Biochemist: The target is a DUF3144 domain-containing protein from Pseudomonadota.

Target sequence: MSDITRDKPFWDMADSFIQLANTHLDQEKPSRVSASALFAAARFNAFVIAAATESKAQLIAEKESAIAYFMNQYETMLRENLDEHMARYDQQDVN

Starting minibinder sequence: SEDEEEAALDAAEAGPAGFSKRITRRLAKVSSRSLKLIGQAYFGQIPNEEAAEGLLEEYDEASPEERRALKKALKGFPDLREEFLRLLRRFEAQ

In silico complex, binder last:
């Protein structure tokens, strides 16, 4: 299920976030940069959900669905990117 | 009523699989500028007073449906909502 269009603006935004992460690597370990990026994503996503609700009760009713949605999205994206890296190792065998 | 229609759509889109559709539908009538202003205030990038002024501009130009949607979105952001309602009451008194 993909309700997010991955057009050029989408990729440009993703690249902008990655550029910021790379900048932080000048002074921070990769594990800290990765953790901070995950926290920022969680904060922004929670903000969007809060803006889409009008009461604490409604937000409580959305909580588990929101978690399931984002965890599945992240798992799918991480698998895609790891698979791409695995394929690059196969290209080494061509030589 | 519109509230009953919204509840029926929520029920039809229930569960984790429907999450994205429910959020997208609920935010469809909130302008991108309004959502940006709310976010900028919430994340501390601009003062609530500045965001509320921009939201009043959006509200003034908005349809009745968009006005309801903006007011609903503000319920989760009480300090910004207070500033917005203060400005709105002054505007409507003129």
């Amino acid at each position: 299920m993909s309700d997010i269009t991955r057009d050029k603006p989408f990729w440009d935004m993703a690249d902008s976030f990655i550029q910021l992460a790379n900048t932080h690597l000048d002074q921070e370990k990769p594990s800290r940069v990765s953790a901070s990026a995950l926290f920022a994503a969680a904060r922004f996503n929670a903000f969007v959900i809060a803006a889409a609700t009008e009461s604490k009760a409604q937000l409580i009713a959305e909580k588990e669905s929101a978690i399931a949605y984002f965890m599945n999205q992240y798992e799918t994206m991480l698998r895609e990117n790891l698979d791409e890296h695995m394929a690059r190792y196969d290209q080494q065998d061509v030589n | 009523s519109e509230d009953e229609e919204e509840a029926a759509l929520d029920a039809a889109e229930a569960g984790p699989a429907g999450f994205s559709k429910r959020i997208t539908r609920r935010l469809a009538k909130v302008s991108s500028r309004s959502l940006k202003l709310i976010g900028q205030a919430y994340f501390g990038q601009i003062p609530n007073e500045e965001a509320a002024e921009g939201l009043l501009e959006e509200y003034d130009e908005a349809s009745p449906e968009e006005r309801r949607a903006l007011k609903k979105a503000l319920k989760g952001f009480p300090d910004l909502r207070e500033e917005f309602l203060r400005l709105l009451r002054r505007f409507e008194a003129q």

Structural biologist: All structures and outcomes here are computed rather than measured, with each effect inferred by comparing predicted interfaces.

Biochemist: The first candidate is F to R at position 77, a binder loop residue lying against the target's F47, A50 and A51. Would it be a stronger or a weaker binder?

Structural biologist: Neither; it is predicted to be about equivalent. Arginine keeps only F47, so the alanine contacts seem dispensable. The starting design remains the parent sequence, our best so far.

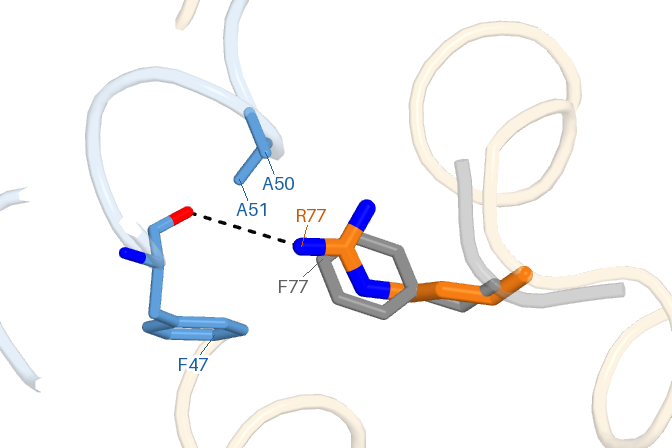
F to R at binder position 77 near target F47, A50 and A51, with the old side chain gray, the new one orange and target residues blue. In every panel, a dashed line is a polar contact in that particular model; the text goes by what most predictions agree on, which may be fewer bonds.

Biochemist: Y42, in the binder's third helix, also touches target F47. With Y to Q at position 42, would binding suffer?

Structural biologist: No, it should hold steady. Glutamine still reaches F47, so a ring appears optional here. The parent sequence stays.

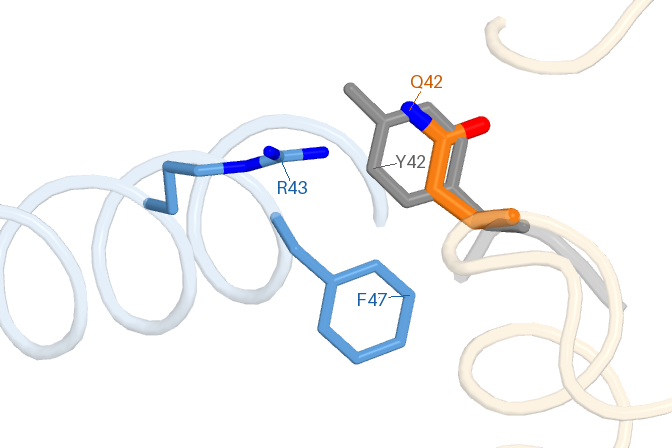
Y to Q at position 42, with target R43 and F47.

Biochemist: Next door, binder F43 meets the target's R43, F44 and F47. Does F to L at position 43 weaken or strengthen the association?

Structural biologist: It does neither in the predictions, and is not kept. Leucine retains R43 but loses both phenylalanines, at no evident cost in this background.

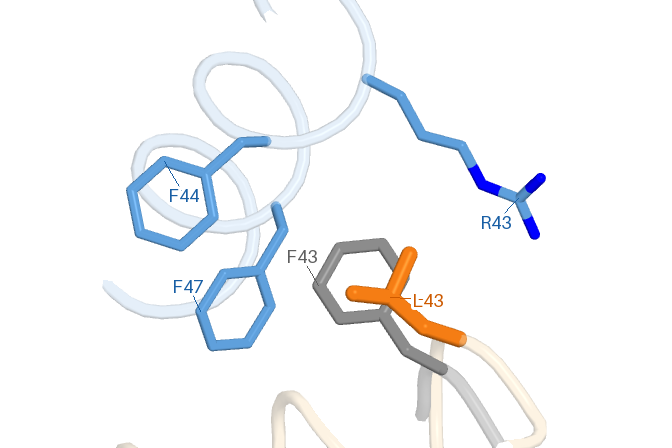
F to L at position 43, with target R43, F44 and F47.

Biochemist: Binder K29 sits in a loop without lasting target contact. Would K to H at position 29 make a stronger or a weaker candidate?

Structural biologist: Stronger, by prediction, so H29 enters the parent sequence. Histidine makes no lasting contact either, leaving the gain unexplained.

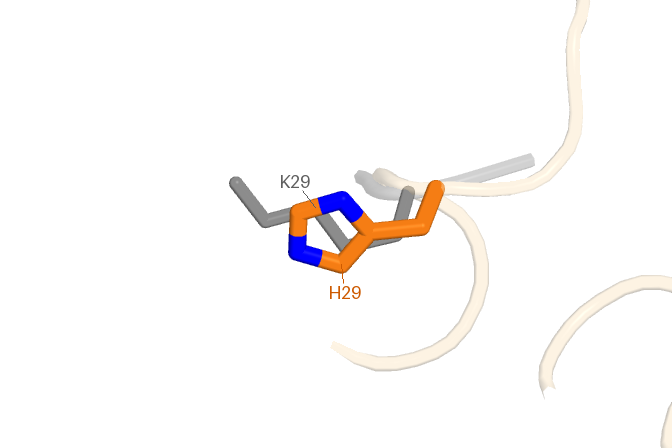
K to H at position 29, with no target residue close enough to draw.

Biochemist: G15, in the loop before the binder's second helix, grazes target S65. With G to K at position 15, would binding suffer?

Structural biologist: Yes, predicted binding suffers, so glycine stays. Lysine finds no stable partner. Perhaps this loop needs glycine's small size or backbone freedom.

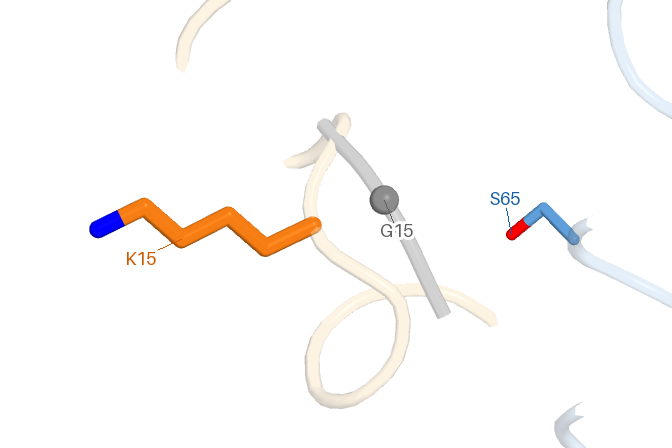
G to K at position 15, with target S65.

Biochemist: In that second helix, S20 hydrogen-bonds to target D3 and touches Y69. Does S to L at position 20 weaken or strengthen the association?

Structural biologist: It strengthens the modelled association, and L20 joins H29 in the parent sequence. Leucine gives up the hydrogen bond and rests against the target's I4 and Y69. Covering this nonpolar surface is probably worth more than the polar link.

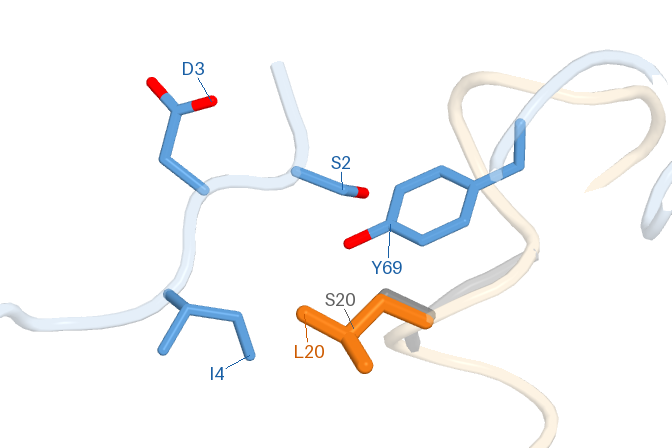
S to L at position 20, with target S2, D3, I4 and Y69.

Biochemist: I38, in the binder's third helix, leans on target F47. Would I to L at position 38 bind more strongly or more weakly?

Structural biologist: Neither; the prediction is about level, so isoleucine stays. Leucine also meets F47, suggesting that either branching pattern suits the ring.

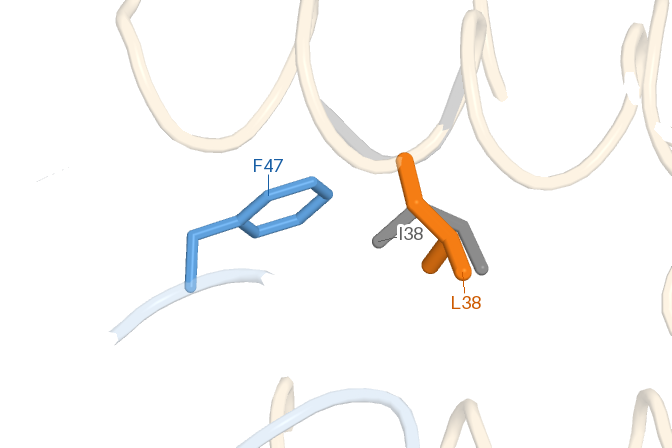
I to L at position 38, with target F47.

Biochemist: Its neighbor G39 only brushes target F47. With G to E at position 39, would binding suffer?

Structural biologist: Yes, it is expected to, and we keep glycine. Glutamate presses against F47, while new hydrogen bonds link binder R26 to the target's A52 backbone, and the binder's G76 backbone to that of target T53. Placing a charge against a nonpolar ring may cost more than those bonds return.

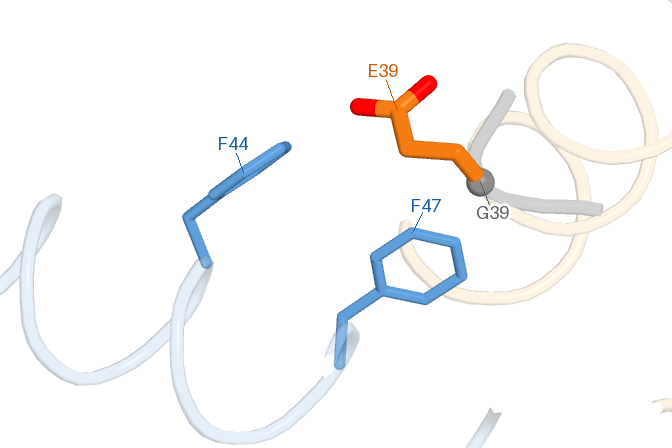
G to E at position 39, with target F44 and F47.

Biochemist: E82, in the binder's sixth helix, has no persistent target contact. Does E to R at position 82 weaken or strengthen the association?

Structural biologist: Neither, as modelled, so nothing is carried forward. Arginine makes no persistent contact either, which probably explains why reversing the charge matters little.

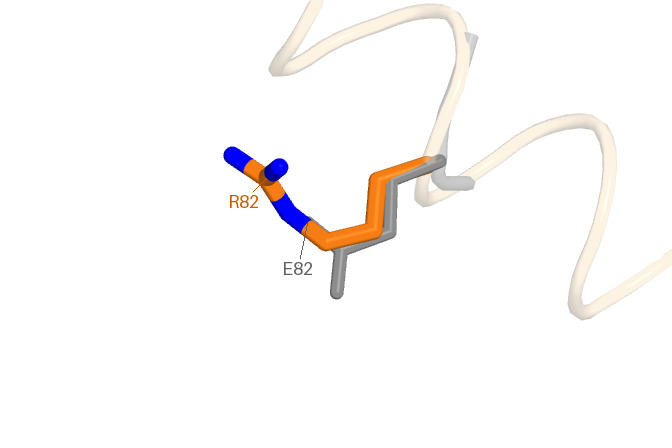
E to R at position 82, with no target residue close enough to draw.

Biochemist: L27, in the binder's second helix, covers target A51 and A52. Would L to A at position 27 give a stronger or a weaker candidate?

Structural biologist: Far weaker, the predictions say, so leucine stays. Alanine loses A51 and hardly reaches A52, although binder F19 gains contact with target S65. Against such small target side chains, the binder probably has to supply the bulk.

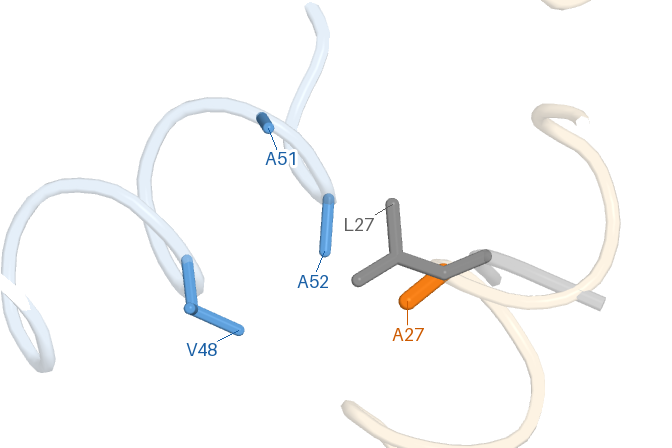
L to A at position 27, with target V48, A51 and A52.

Biochemist: Back to the binder glycine that skims target S65. With G to D at position 15, would binding suffer?

Structural biologist: Yes, severely in the model, and the mutation is dropped. Aspartate still only skims S65, and binder P16 loses its contact there. Both charges now fare poorly, suggesting that an added side chain disturbs the loop leading into the helix.

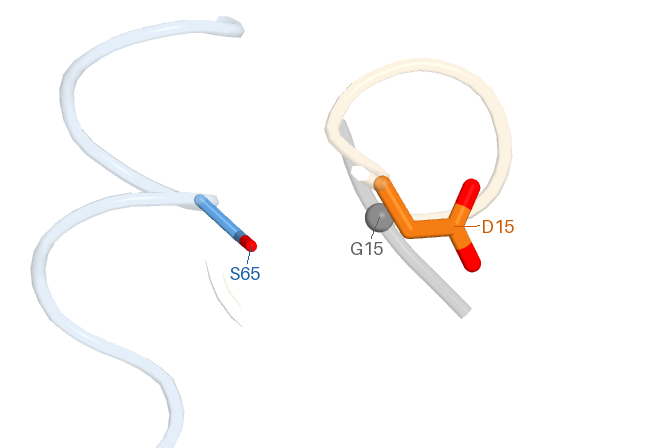
G to D at position 15, with target S65.

Biochemist: K72, in the binder's fifth helix, lies against target E54. Does K to I at position 72 weaken or strengthen the association?

Structural biologist: It weakens the predicted association, so lysine stays. Isoleucine still touches E54, but lysine's positive charge probably suits that acidic residue better, even without a salt bridge.

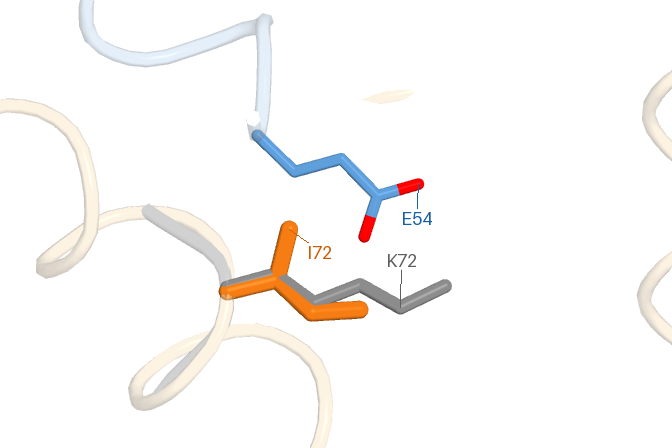
K to I at position 72, with target E54.

Biochemist: Now F to L at position 43 again, this time with H29 and L20 present. The binder's phenylalanine still meets target R43, F44 and F47. Is the candidate stronger or weaker?

Structural biologist: Predicted to be weaker, so F43 stays. As before, leucine holds only R43. The aromatic contacts may matter more in this parent sequence, but the same loss looked harmless earlier, and the contacts don't explain the difference.

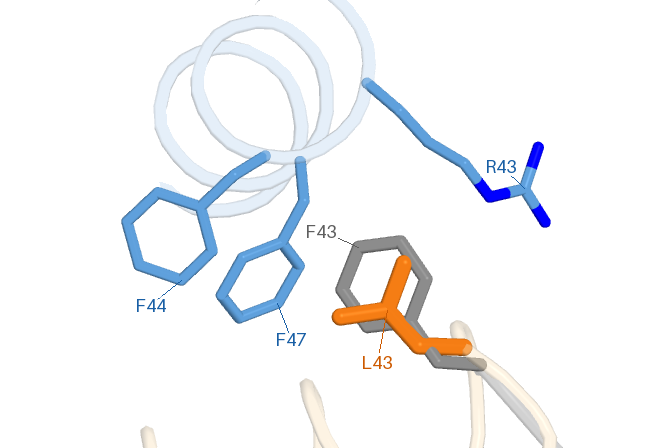
F to L at position 43, with target R43, F44 and F47.

Biochemist: Binder L20 rests on target I4 and Y69. With L to M at position 20, would binding suffer?

Structural biologist: No, it is expected to hold steady, and we retain leucine. Methionine keeps Y69 but loses I4, suggesting that a sizable nonpolar side chain against the tyrosine is what counts.

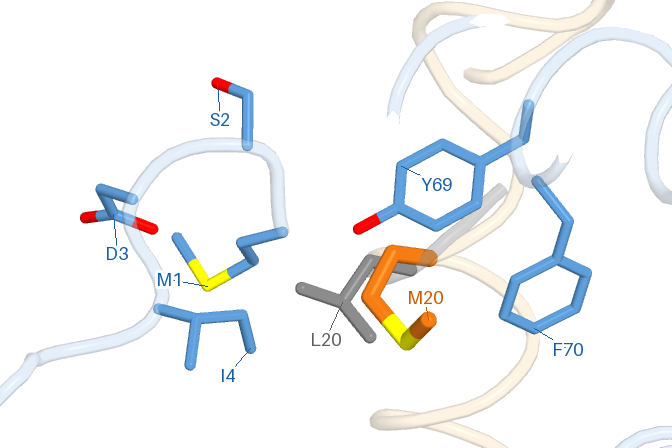
L to M at position 20, with target M1, S2, D3, I4, Y69 and F70.

Biochemist: L35, in the binder's third helix, sits against target F47. Does L to E at position 35 weaken or strengthen the association?

Structural biologist: It greatly weakens the computed association, so leucine stays. Glutamate scarcely contacts F47. The mutation likely both removes hydrophobic packing and puts a charge where water has poor access.

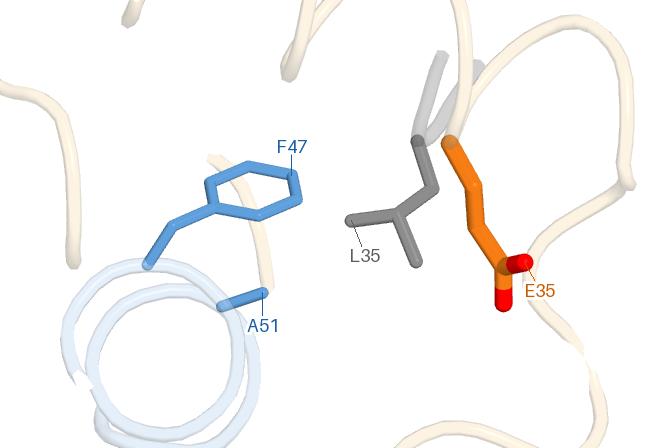
L to E at position 35, with target F47 and A51.

Biochemist: K75, in the binder's fifth helix, touches target E54 and forms a salt bridge with it. Would K to Q at position 75 be a stronger or a weaker candidate?

Structural biologist: Neither; it is predicted to be roughly equivalent, and is not adopted. Glutamine keeps the contact without the salt bridge. Perhaps that bridge adds little while binder K72 supplies positive charge nearby.

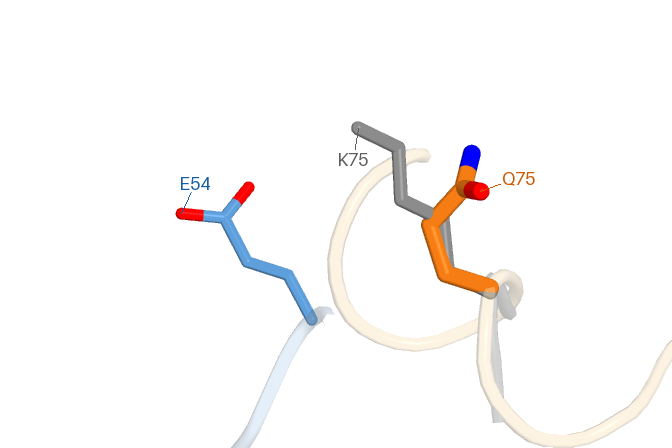
K to Q at position 75, with target E54.

Biochemist: Returning to binder K72, alongside target E54: with K to L at position 72, would binding suffer?

Structural biologist: Yes, modelled binding suffers, so lysine stays. Leucine touches E54, but binder K75 loses its salt bridge. Isoleucine was also unfavorable without that loss, so the likelier shared cause is replacing a positive side chain with a nonpolar one beside an acid.

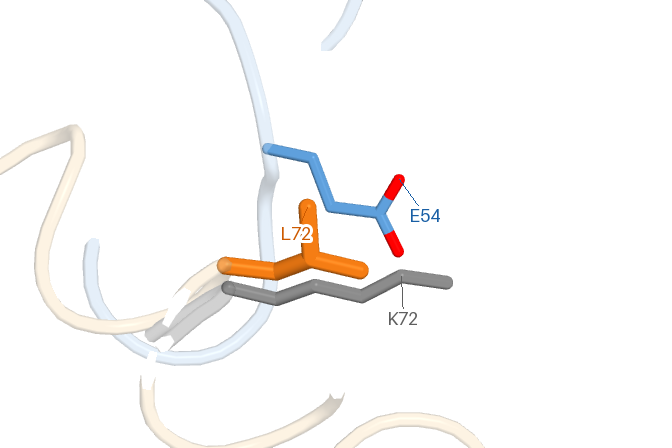
K to L at position 72, with target E54.

Biochemist: Which design is best overall?

Structural biologist: The one carrying K to H at position 29 and S to L at position 20. It is predicted to bind far better than the start, with a confidently modelled interface.

Final sequence: SEDEEEAALDAAEAGPAGFLKRITRRLAHVSSRSLKLIGQAYFGQIPNEEAAEGLLEEYDEASPEERRALKKALKGFPDLREEFLRLLRRFEAQ

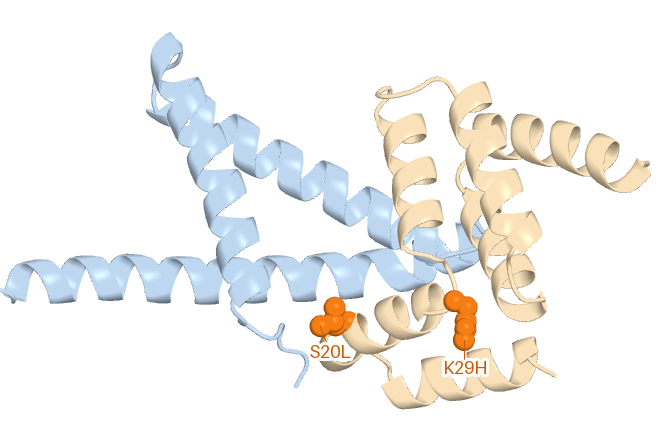
The final complex, with the target pale blue, the binder pale orange and side chains that differ from the start as orange spheres.

Biochemist: What does this target want from a binder?

Structural biologist: The predictions favor nonpolar coverage of its helices. Binder L27 against target A51 and A52, and L35 against F47, look especially important. Around F47, they also favor phenylalanine at binder position 43, at least in the improved background, while position 38 accepts leucine, 42 glutamine and 77 arginine. Position 20 prefers leucine or methionine against target Y69.

At target E54, they favor lysine at binder position 72, whereas 75 tolerates glutamine. Histidine at 29 is favored for reasons unknown. Binder P16, F19 and I23 add further packing, and R22 and R26 form salt bridges with target E62, but none was mutated, so their importance is untested.

The predictions argue against shrinking binder L27 to alanine, placing glutamate at 35 or 39 beside target F47, putting isoleucine or leucine at 72, and replacing the glycine at 15 with a charged residue.